Reshaping a minibinder for a DUF695 protein

The target is a DUF695 domain-containing protein from Bacteroidota, and the sequence used here may be just one domain of it. Its binding site spans a set of strands and the helices and loops around them. A 67-residue minibinder covers this site with a long loop, a short strand and a helix.

Target sequence: MGILDKLFGKKSEINLNETVTEIPESWSVLKGNNNGNLMLIRKNDGLNQIAGNINYSTSCGIAFKLLRPDEKGLPNAESEPELNDLEDDIFEIFENDLNSIVSTVITTSGFREYVLYSKNVDEFNSRLEKLQAKYQKYELTSYNRKDEGWETFKSFK

Starting binder sequence: MSDDRLFLHANPNFDPGEIRVPLGFRARDHLSDAELVLLIELAERAARNGDEAAREEARRILRARRQ

In silico complex, binder last:
């Protein structure tokens, strides 16, 4: 009695057919390199619990050039409040109702990219038009790429 | 003017690196990019040189950001 219940209840199997009802959050920053330039990678490691979920089989990116990057290719301090507002809106518009999940935020070389995984890709693209209308100073670009195994997310170690 | 967009999965010169710093924060608890650079630099010193003072300073920064 005792130890078997702990071992049984501690199965590491992830049910990839289970509906996601909340985002497990455990953010880290990683250092990378892009053609000699510093790369900052913010990644939600909590998503290891749901990576490959059958309902989130498409990676969707939102990318834009920084308006006035510093000499390292990172945001200058004066632009950070606006960039924080844009980021808050990305979470609110795309993730709040779980249509998309923000997995990674990359900043490097005068550029920022958000990597999301989406349920309804047409809805993602429609919402991106709304985000672009609000932030007309930035040219928001995007992609949709089938990624059933979440290989892009997993590539950031 | 040409469109100079960068998508990392399409960039052959991309290298995601090895240094990782757990932040202990939720996404909406913003840290500045300058703070993130500093945390990474401290983590590198701690890992490379066993620099305990760098490790303690990183912890202090993260603790101070918690209100």
């Amino acid at each position: 009695m005792g130890i078997l219940d702990k071992l049984f209840g501690k199965k590491s199997e992830i049910n990839l057919n289970e509906t996601v009802t909340e985002i497990p959050e455990s953010w880290s920053v990683l250092k990378g390199n892009n053609n000699g330039n510093l790369m900052l990678i913010r990644k939600n490691d909590g998503l290891n619990q749901i990576a490959g979920n059958i309902n989130y089989s498409t990676s969707c990116g939102i990318a834009f050039k920084l308006l006035r990057p510093d000499e390292k290719g990172l945001p200058n301090a004066e632009s950070e409040p606006e960039l924080n507002d844009l980021e808050d809106d990305i979470f609110e518009i795309f993730e709040n109702d779980l249509n998309s999940i923000v997995s990674t935020v990359i900043t490097t070389s005068g550029f920022r990219e958000y990597v999301l995984y989406s349920k309804n890709v047409d809805e993602f693209n429609s919402r991106l038009e709304k985000l672009q209308a609000k932030y007309q100073k930035y040219e928001l670009t995007s992609y949709n790429r089938k990624d059933e195994g979440w290989e892009t997310f997993k590539s950031f170690k | 003017m040409s469109d100079d967009r960068l998508f990392l999965h399409a960039n052959p010169n991309f290298d995601p690196g090895e240094i990782r710093v757990p932040l202990g924060f939720r996404a909406r608890d913003h840290l500045s990019d300058a703070e993130l650079v500093l945390l990474i630099e401290l983590a590198e010193r701690a890992a490379r040189n066993g620099d305990e003072a760098a490790r303690e300073e990183a912890r202090r920064i993260l603790r101070a950001r918690r209100q």

Every structure and every effect on binding described here is computed by a predictive model, and none is measured. At each step, a script makes a pair of mutations in the current lead, the best binder so far, and the result is compared with that lead.

What does V21Y+S32H do to the starting design? Binder Val21 pairs its backbone with target Val29 and packs against it, while Ser32 only grazes target Glu80. The variant underperforms in silico and is dropped. Tyr21 keeps the pairing and His32 rests on Glu80, but binder Leu23 loses its hold on target Trp27. The bulky ring may disturb the neighboring backbone.

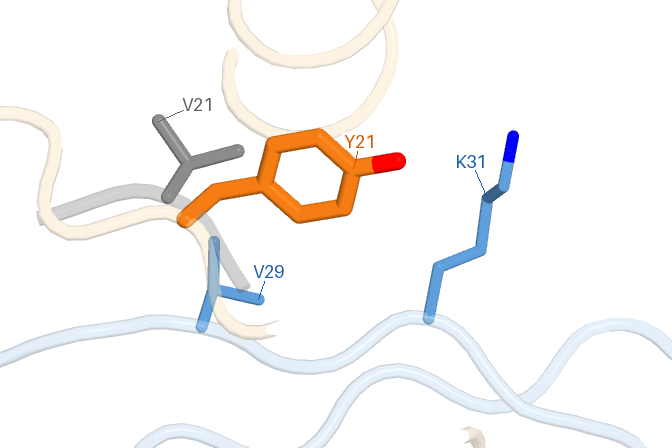
V21Y beside target Val29 and Lys31, with the old side chain in gray, the new one in orange and target residues in blue. Here and below, any dashes link polar atoms that lie close in one sampled model; the text goes by what most predictions agree on, which may be fewer bonds.

How does F7M+L23I fare? Binder Phe7 lies on target Ala63, Thr141, Ser142 and Tyr143, and Leu23 on target Trp27, Ser28 and Val29. The pair is predicted to be tolerated, with no gain, so the lead stays. Met7 moves to target Phe111, and Ile23 keeps the backbone hydrogen bond to Trp27. Both remain hydrophobic, which may be enough.

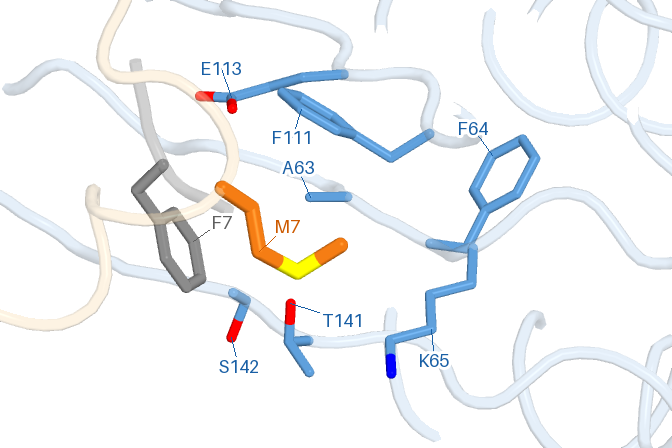
F7M with target Ala63, Phe111, Thr141 and Ser142.

What happens with F14I+V21K? Binder Phe14 packs against target Met39 and Phe156, and Val21 against target Val29. The calculation strongly disfavors this variant, which is discarded. The model cannot place the binder reliably, so there are no contacts to interpret, though a charged lysine seems a poor partner for a valine.

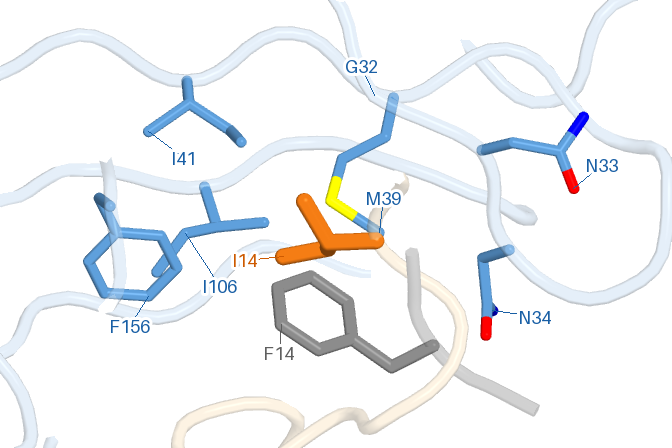
F14I near target Met39 and Phe156, with the variant laid onto the earlier design's pose.

And E18D+V21A, which shortens both side chains? Binder Glu18 brushes target Lys31, and Val21 sits on target Val29. The change is predicted to destabilize the complex and is not kept. Asp18 finds no lasting partner. Ala21 retains the backbone pairing but no longer packs on Val29, and binder Leu23 again leaves target Trp27. Valine may be the size that seats this strand best.

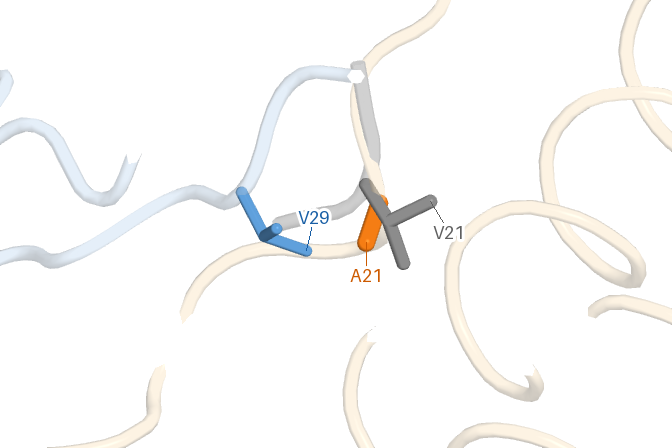
V21A opposite target Val29.

What comes of L6R+D15N? Binder Leu6 touches target Phe111, and Asp15 shares a backbone hydrogen bond with target Asn33. The calculation sees little difference, and the lead stands. Arg6 has no stable contact and Asn15 only skims target Lys31, suggesting that neither original contact is essential.

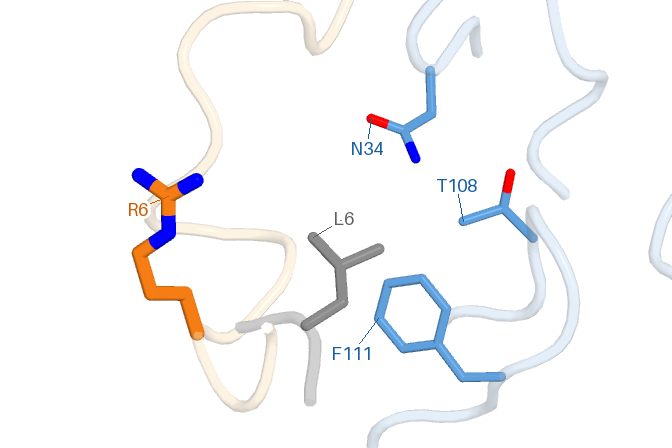
L6R with target Asn34, Thr108 and Phe111.

Where does F7A+L36F land? Binder Phe7 covers the target patch from Ala63 to Tyr143, and Leu36, in the helix, meets target Val29, Leu40 and Arg42. This pair is predicted to be damaging and is set aside. Ala7 reaches only Tyr143, and Phe36 lets go of Leu40. Lost packing at either position could be responsible.

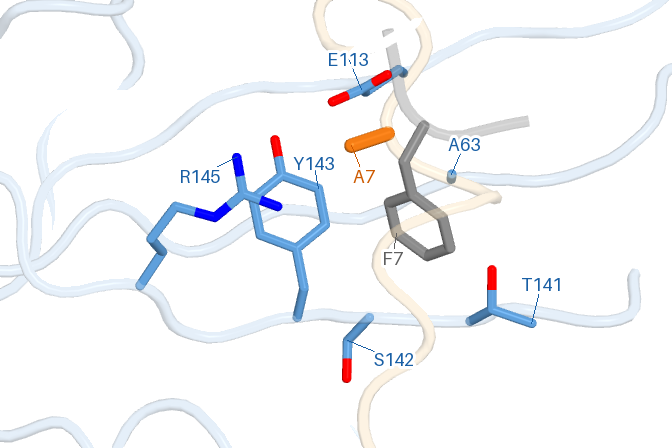
F7A with target Ala63, Thr141, Ser142 and Tyr143.

How does the interface respond to F14D+E44T? Binder Phe14 rests on target Met39 and Phe156, while Glu44 forms a salt bridge with target Lys31. The variant underperforms the current lead in silico and is dropped. The binder shifts, leaving Asp14 barely against target Asn33 and Thr44 without a partner. Aspartate plausibly suits the hydrophobic patch poorly.

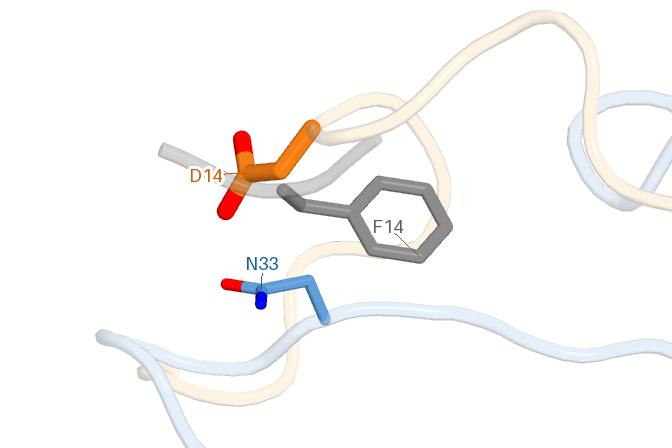
F14D near target Asn33, with the old binder laid onto the new pose.

What about F7W+E44H? These replace the binder ring beside target Tyr143 and the acid paired with target Lys31. They are disfavored by the calculation, so the lead is unchanged. Trp7 keeps Tyr143 but swings toward target Thr152 and Phe156, His44 makes no lasting contact, and binder Leu8 loses its backbone hydrogen bond to target Glu113. The larger ring may pull the loop out of place.

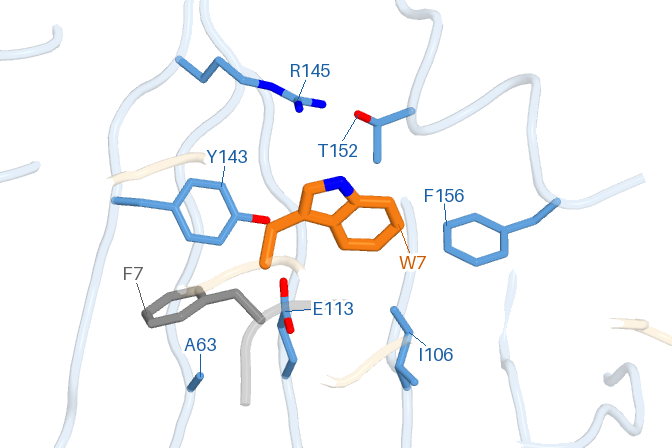
F7W with target Ala63, Tyr143, Thr152 and Phe156.

What is the effect of I19L+L23N? Binder Ile19 pairs its backbone with target Lys31, and Leu23 does so with target Trp27 while packing along that strand. The mutations are predicted to destabilize the complex and are left behind. Both backbone pairings vanish, and Asn23 holds no steady contact. Leucine favors strands less than isoleucine does, and asparagine offers little hydrophobic surface, so either could loosen the pairing.

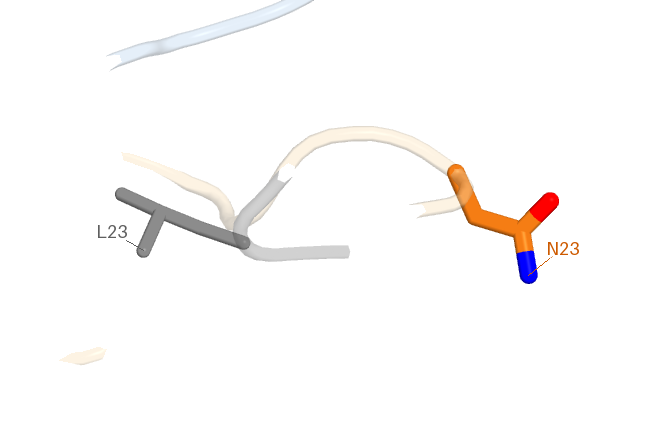
L23N, with the old binder laid onto the new pose and no target residue close enough to draw.

How does L6E+P22M compare? Binder Leu6 leans on target Phe111, and Pro22 lightly touches target Trp27 and Ser28. The result underperforms in silico and is not adopted. Met22 stays peripheral, while Glu6 moves onto target Tyr143 and binder Phe7 loses much of its patch. That rearrangement may be the cost, since losing Leu6 was tolerated earlier.

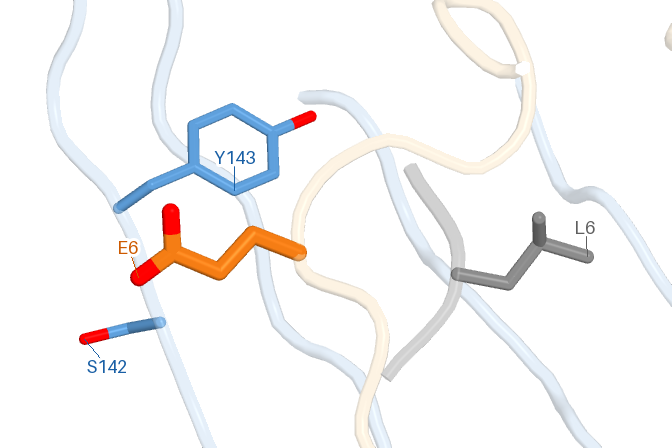
L6E by target Ser142 and Tyr143, with the old binder laid onto the new pose.

What does H30R+L36Y bring? Binder His30 packs on target Asn84 and Glu87 and hydrogen-bonds to target Asp88, while Leu36 contacts target Val29, Leu40 and Arg42. The pair is predicted to stabilize the complex and becomes the current lead. Arg30 forms salt bridges with Glu87 and Asp88 and a hydrogen bond with Asn84, and Tyr36 keeps the leucine's partners. A long, positive side chain suits this acidic helix despite nearby target Arg42, making Arg30 the likelier contributor, though neither mutation is tested alone.

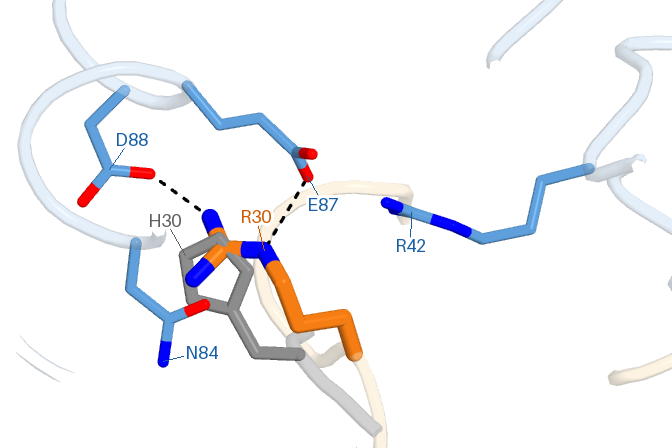
H30R with target Arg42, Asn84, Glu87 and Asp88.

How does this lead take A10P+F14T? Binder Ala10 has no regular partner, and Phe14 sits on target Met39 and Phe156. The change is predicted to be neutral and is not carried forward. Both new residues only graze the target, while binder Leu8 picks up target Phe111. The ring at position 14 appears dispensable.

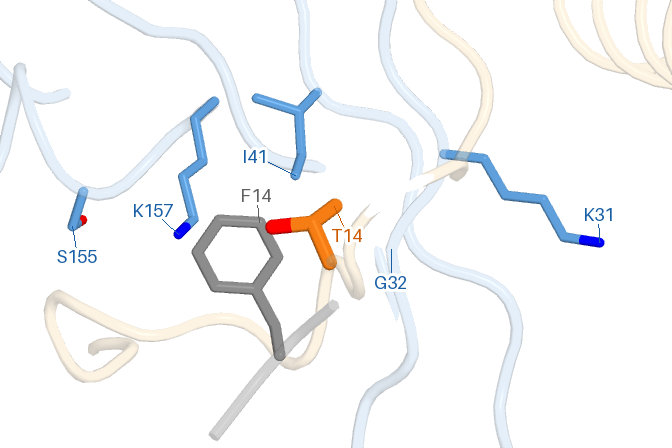
F14T near target Lys31, Gly32 and Ile41, with the old binder laid onto the new pose.

What follows from A10S+E44N? Binder Ala10 is free of steady contacts, whereas Glu44 is bridged to target Lys31. The variant performs about as well in silico, and the lead remains. Neither new residue engages the target, but binder Glu18 now packs on Lys31 and His9 hydrogen-bonds to target Arg145. Evidently the salt bridge can be spared, perhaps because these contacts compensate.

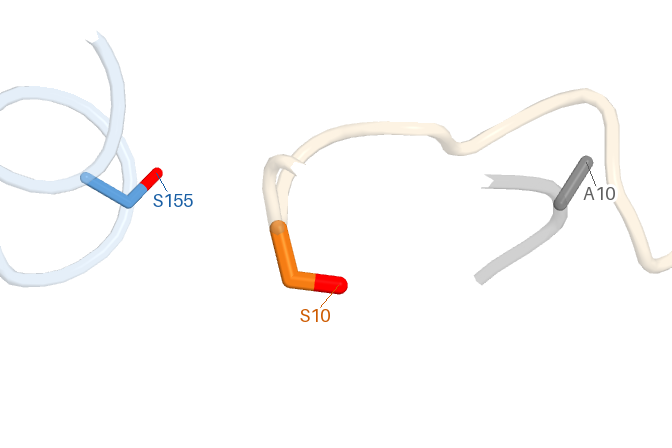
A10S near target Ser155, with the old binder laid onto the new pose.

Does P16K+D33N make a difference? Binder Pro16 skims target Lys31, Gly32 and Lys157. Asp33 packs on target Leu40 and Pro75 and forms a salt bridge with target Arg112, close to the like-charged target Glu80. The pair is predicted to be tolerated but no better, and is not kept. Lys16 settles on target Ser155 and Phe156, and Asn33 hydrogen-bonds to both Glu80 and Arg112. Losing an attraction and a repulsion together may even out.

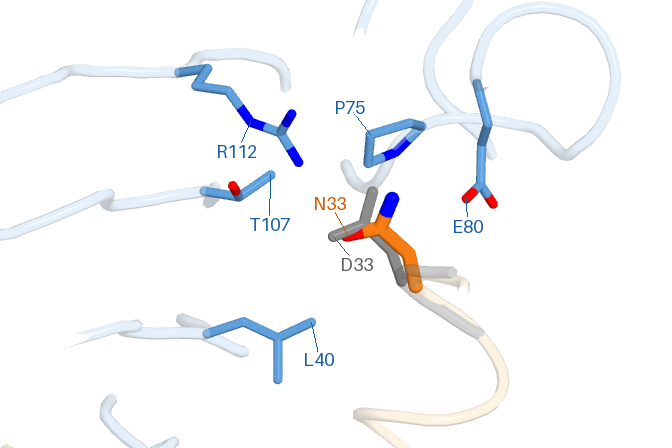
D33N with target Leu40, Pro75, Glu80 and Arg112.

What happens under R20I+E44D? Binder Arg20 lies across target Leu30 and forms a salt bridge with target Asp45, and Glu44 pairs with target Lys31. The variant is predicted to be highly damaging and is discarded. Ile20 packs on Leu30 and target Lys157 but cannot pair with Asp45, and the shorter Asp44 scarcely reaches Lys31. Since Glu44 was replaceable earlier, suspicion falls on losing the arginine.

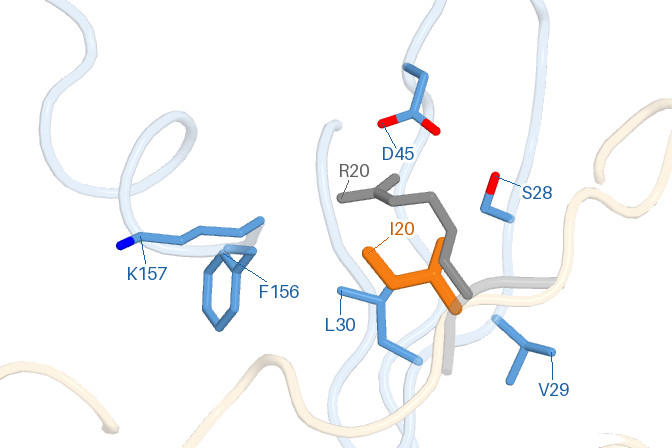
R20I with target Leu30, Asp45 and Lys157.

How does R20V+A27V turn out? Binder Arg20 is the partner of target Leu30 and Asp45, while Ala27 nestles against target Trp27 and Phe91 and makes a backbone hydrogen bond to target Glu25. This variant underperforms by a wide margin in silico and is dropped. Val20 keeps only Leu30, and Val27 only Phe91. The lost Asp45 salt bridge is again a likely cause, though crowding at binder position 27 may add to it.

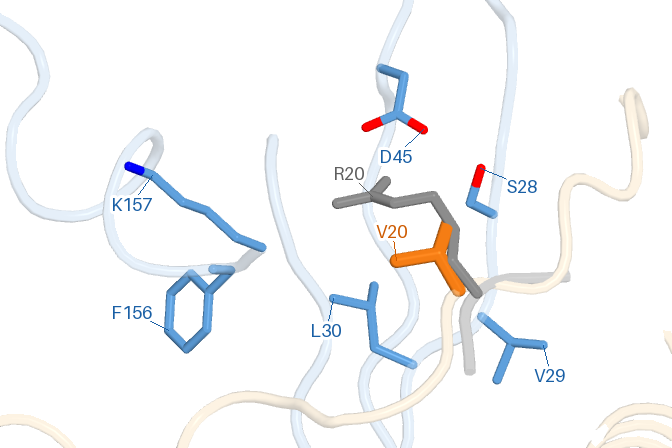
R20V with target Leu30, Asp45 and Lys157.

What does F14T+V37A do? Binder Phe14 packs on target Met39 and Phe156, and Val37 on target Leu38 and Leu40. The calculation favors the pair, which becomes the current lead. Thr14 and Ala37 touch the target only lightly, and binder Leu8 gains target Phe111. F14T and that same gain were neutral alongside A10P, which hints at a role for V37A, but the contacts do not explain the improvement.

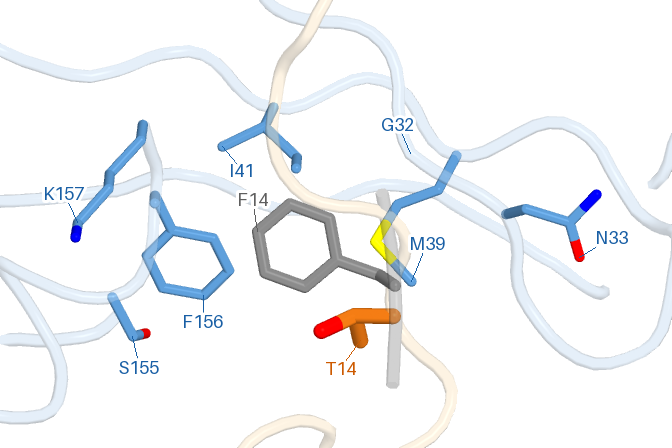
F14T with target Asn33, Met39 and Phe156.

That design is the best overall. It carries F14T+H30R+L36Y+V37A, far outperforms the start in silico and has a confidently modelled interface.

Final binder sequence: MSDDRLFLHANPNTDPGEIRVPLGFRARDRLSDAEYALLIELAERAARNGDEAAREEARRILRARRQ

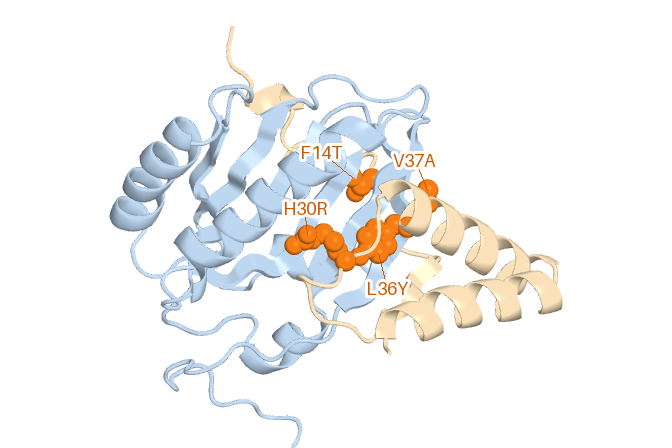
The whole final complex, with the target in pale blue, the binder in pale orange and side chains that differ from the start as orange spheres.

What does this target want from a binder? The predictions favor backbone pairing of binder positions 19, 21 and 23 with target Lys31, Val29 and Trp27, using isoleucine at 19, valine at 21 and leucine or isoleucine at 23. They also favor binder arginines facing the target's acids: Arg20 toward Asp45, and Arg30 toward Glu87 and Asp88. In the binder loop, phenylalanine or methionine suits position 7, and Leu8 packs against target Met39, Ile106 and Phe111. In the binder helix, Tyr36 covers target Val29, Leu40 and Arg42, with a small residue next to it at 37.

Binder positions 10, 14, 33 and 44 have some latitude, including Thr14, Asn33 and Asn44. Because mutations come in pairs, the warnings are inferences, but the predictions argue against a hydrophobic replacement for Arg20, a larger, smaller or charged residue at 21, asparagine at 23, alanine or tryptophan at 7, and acids at 6 or 14.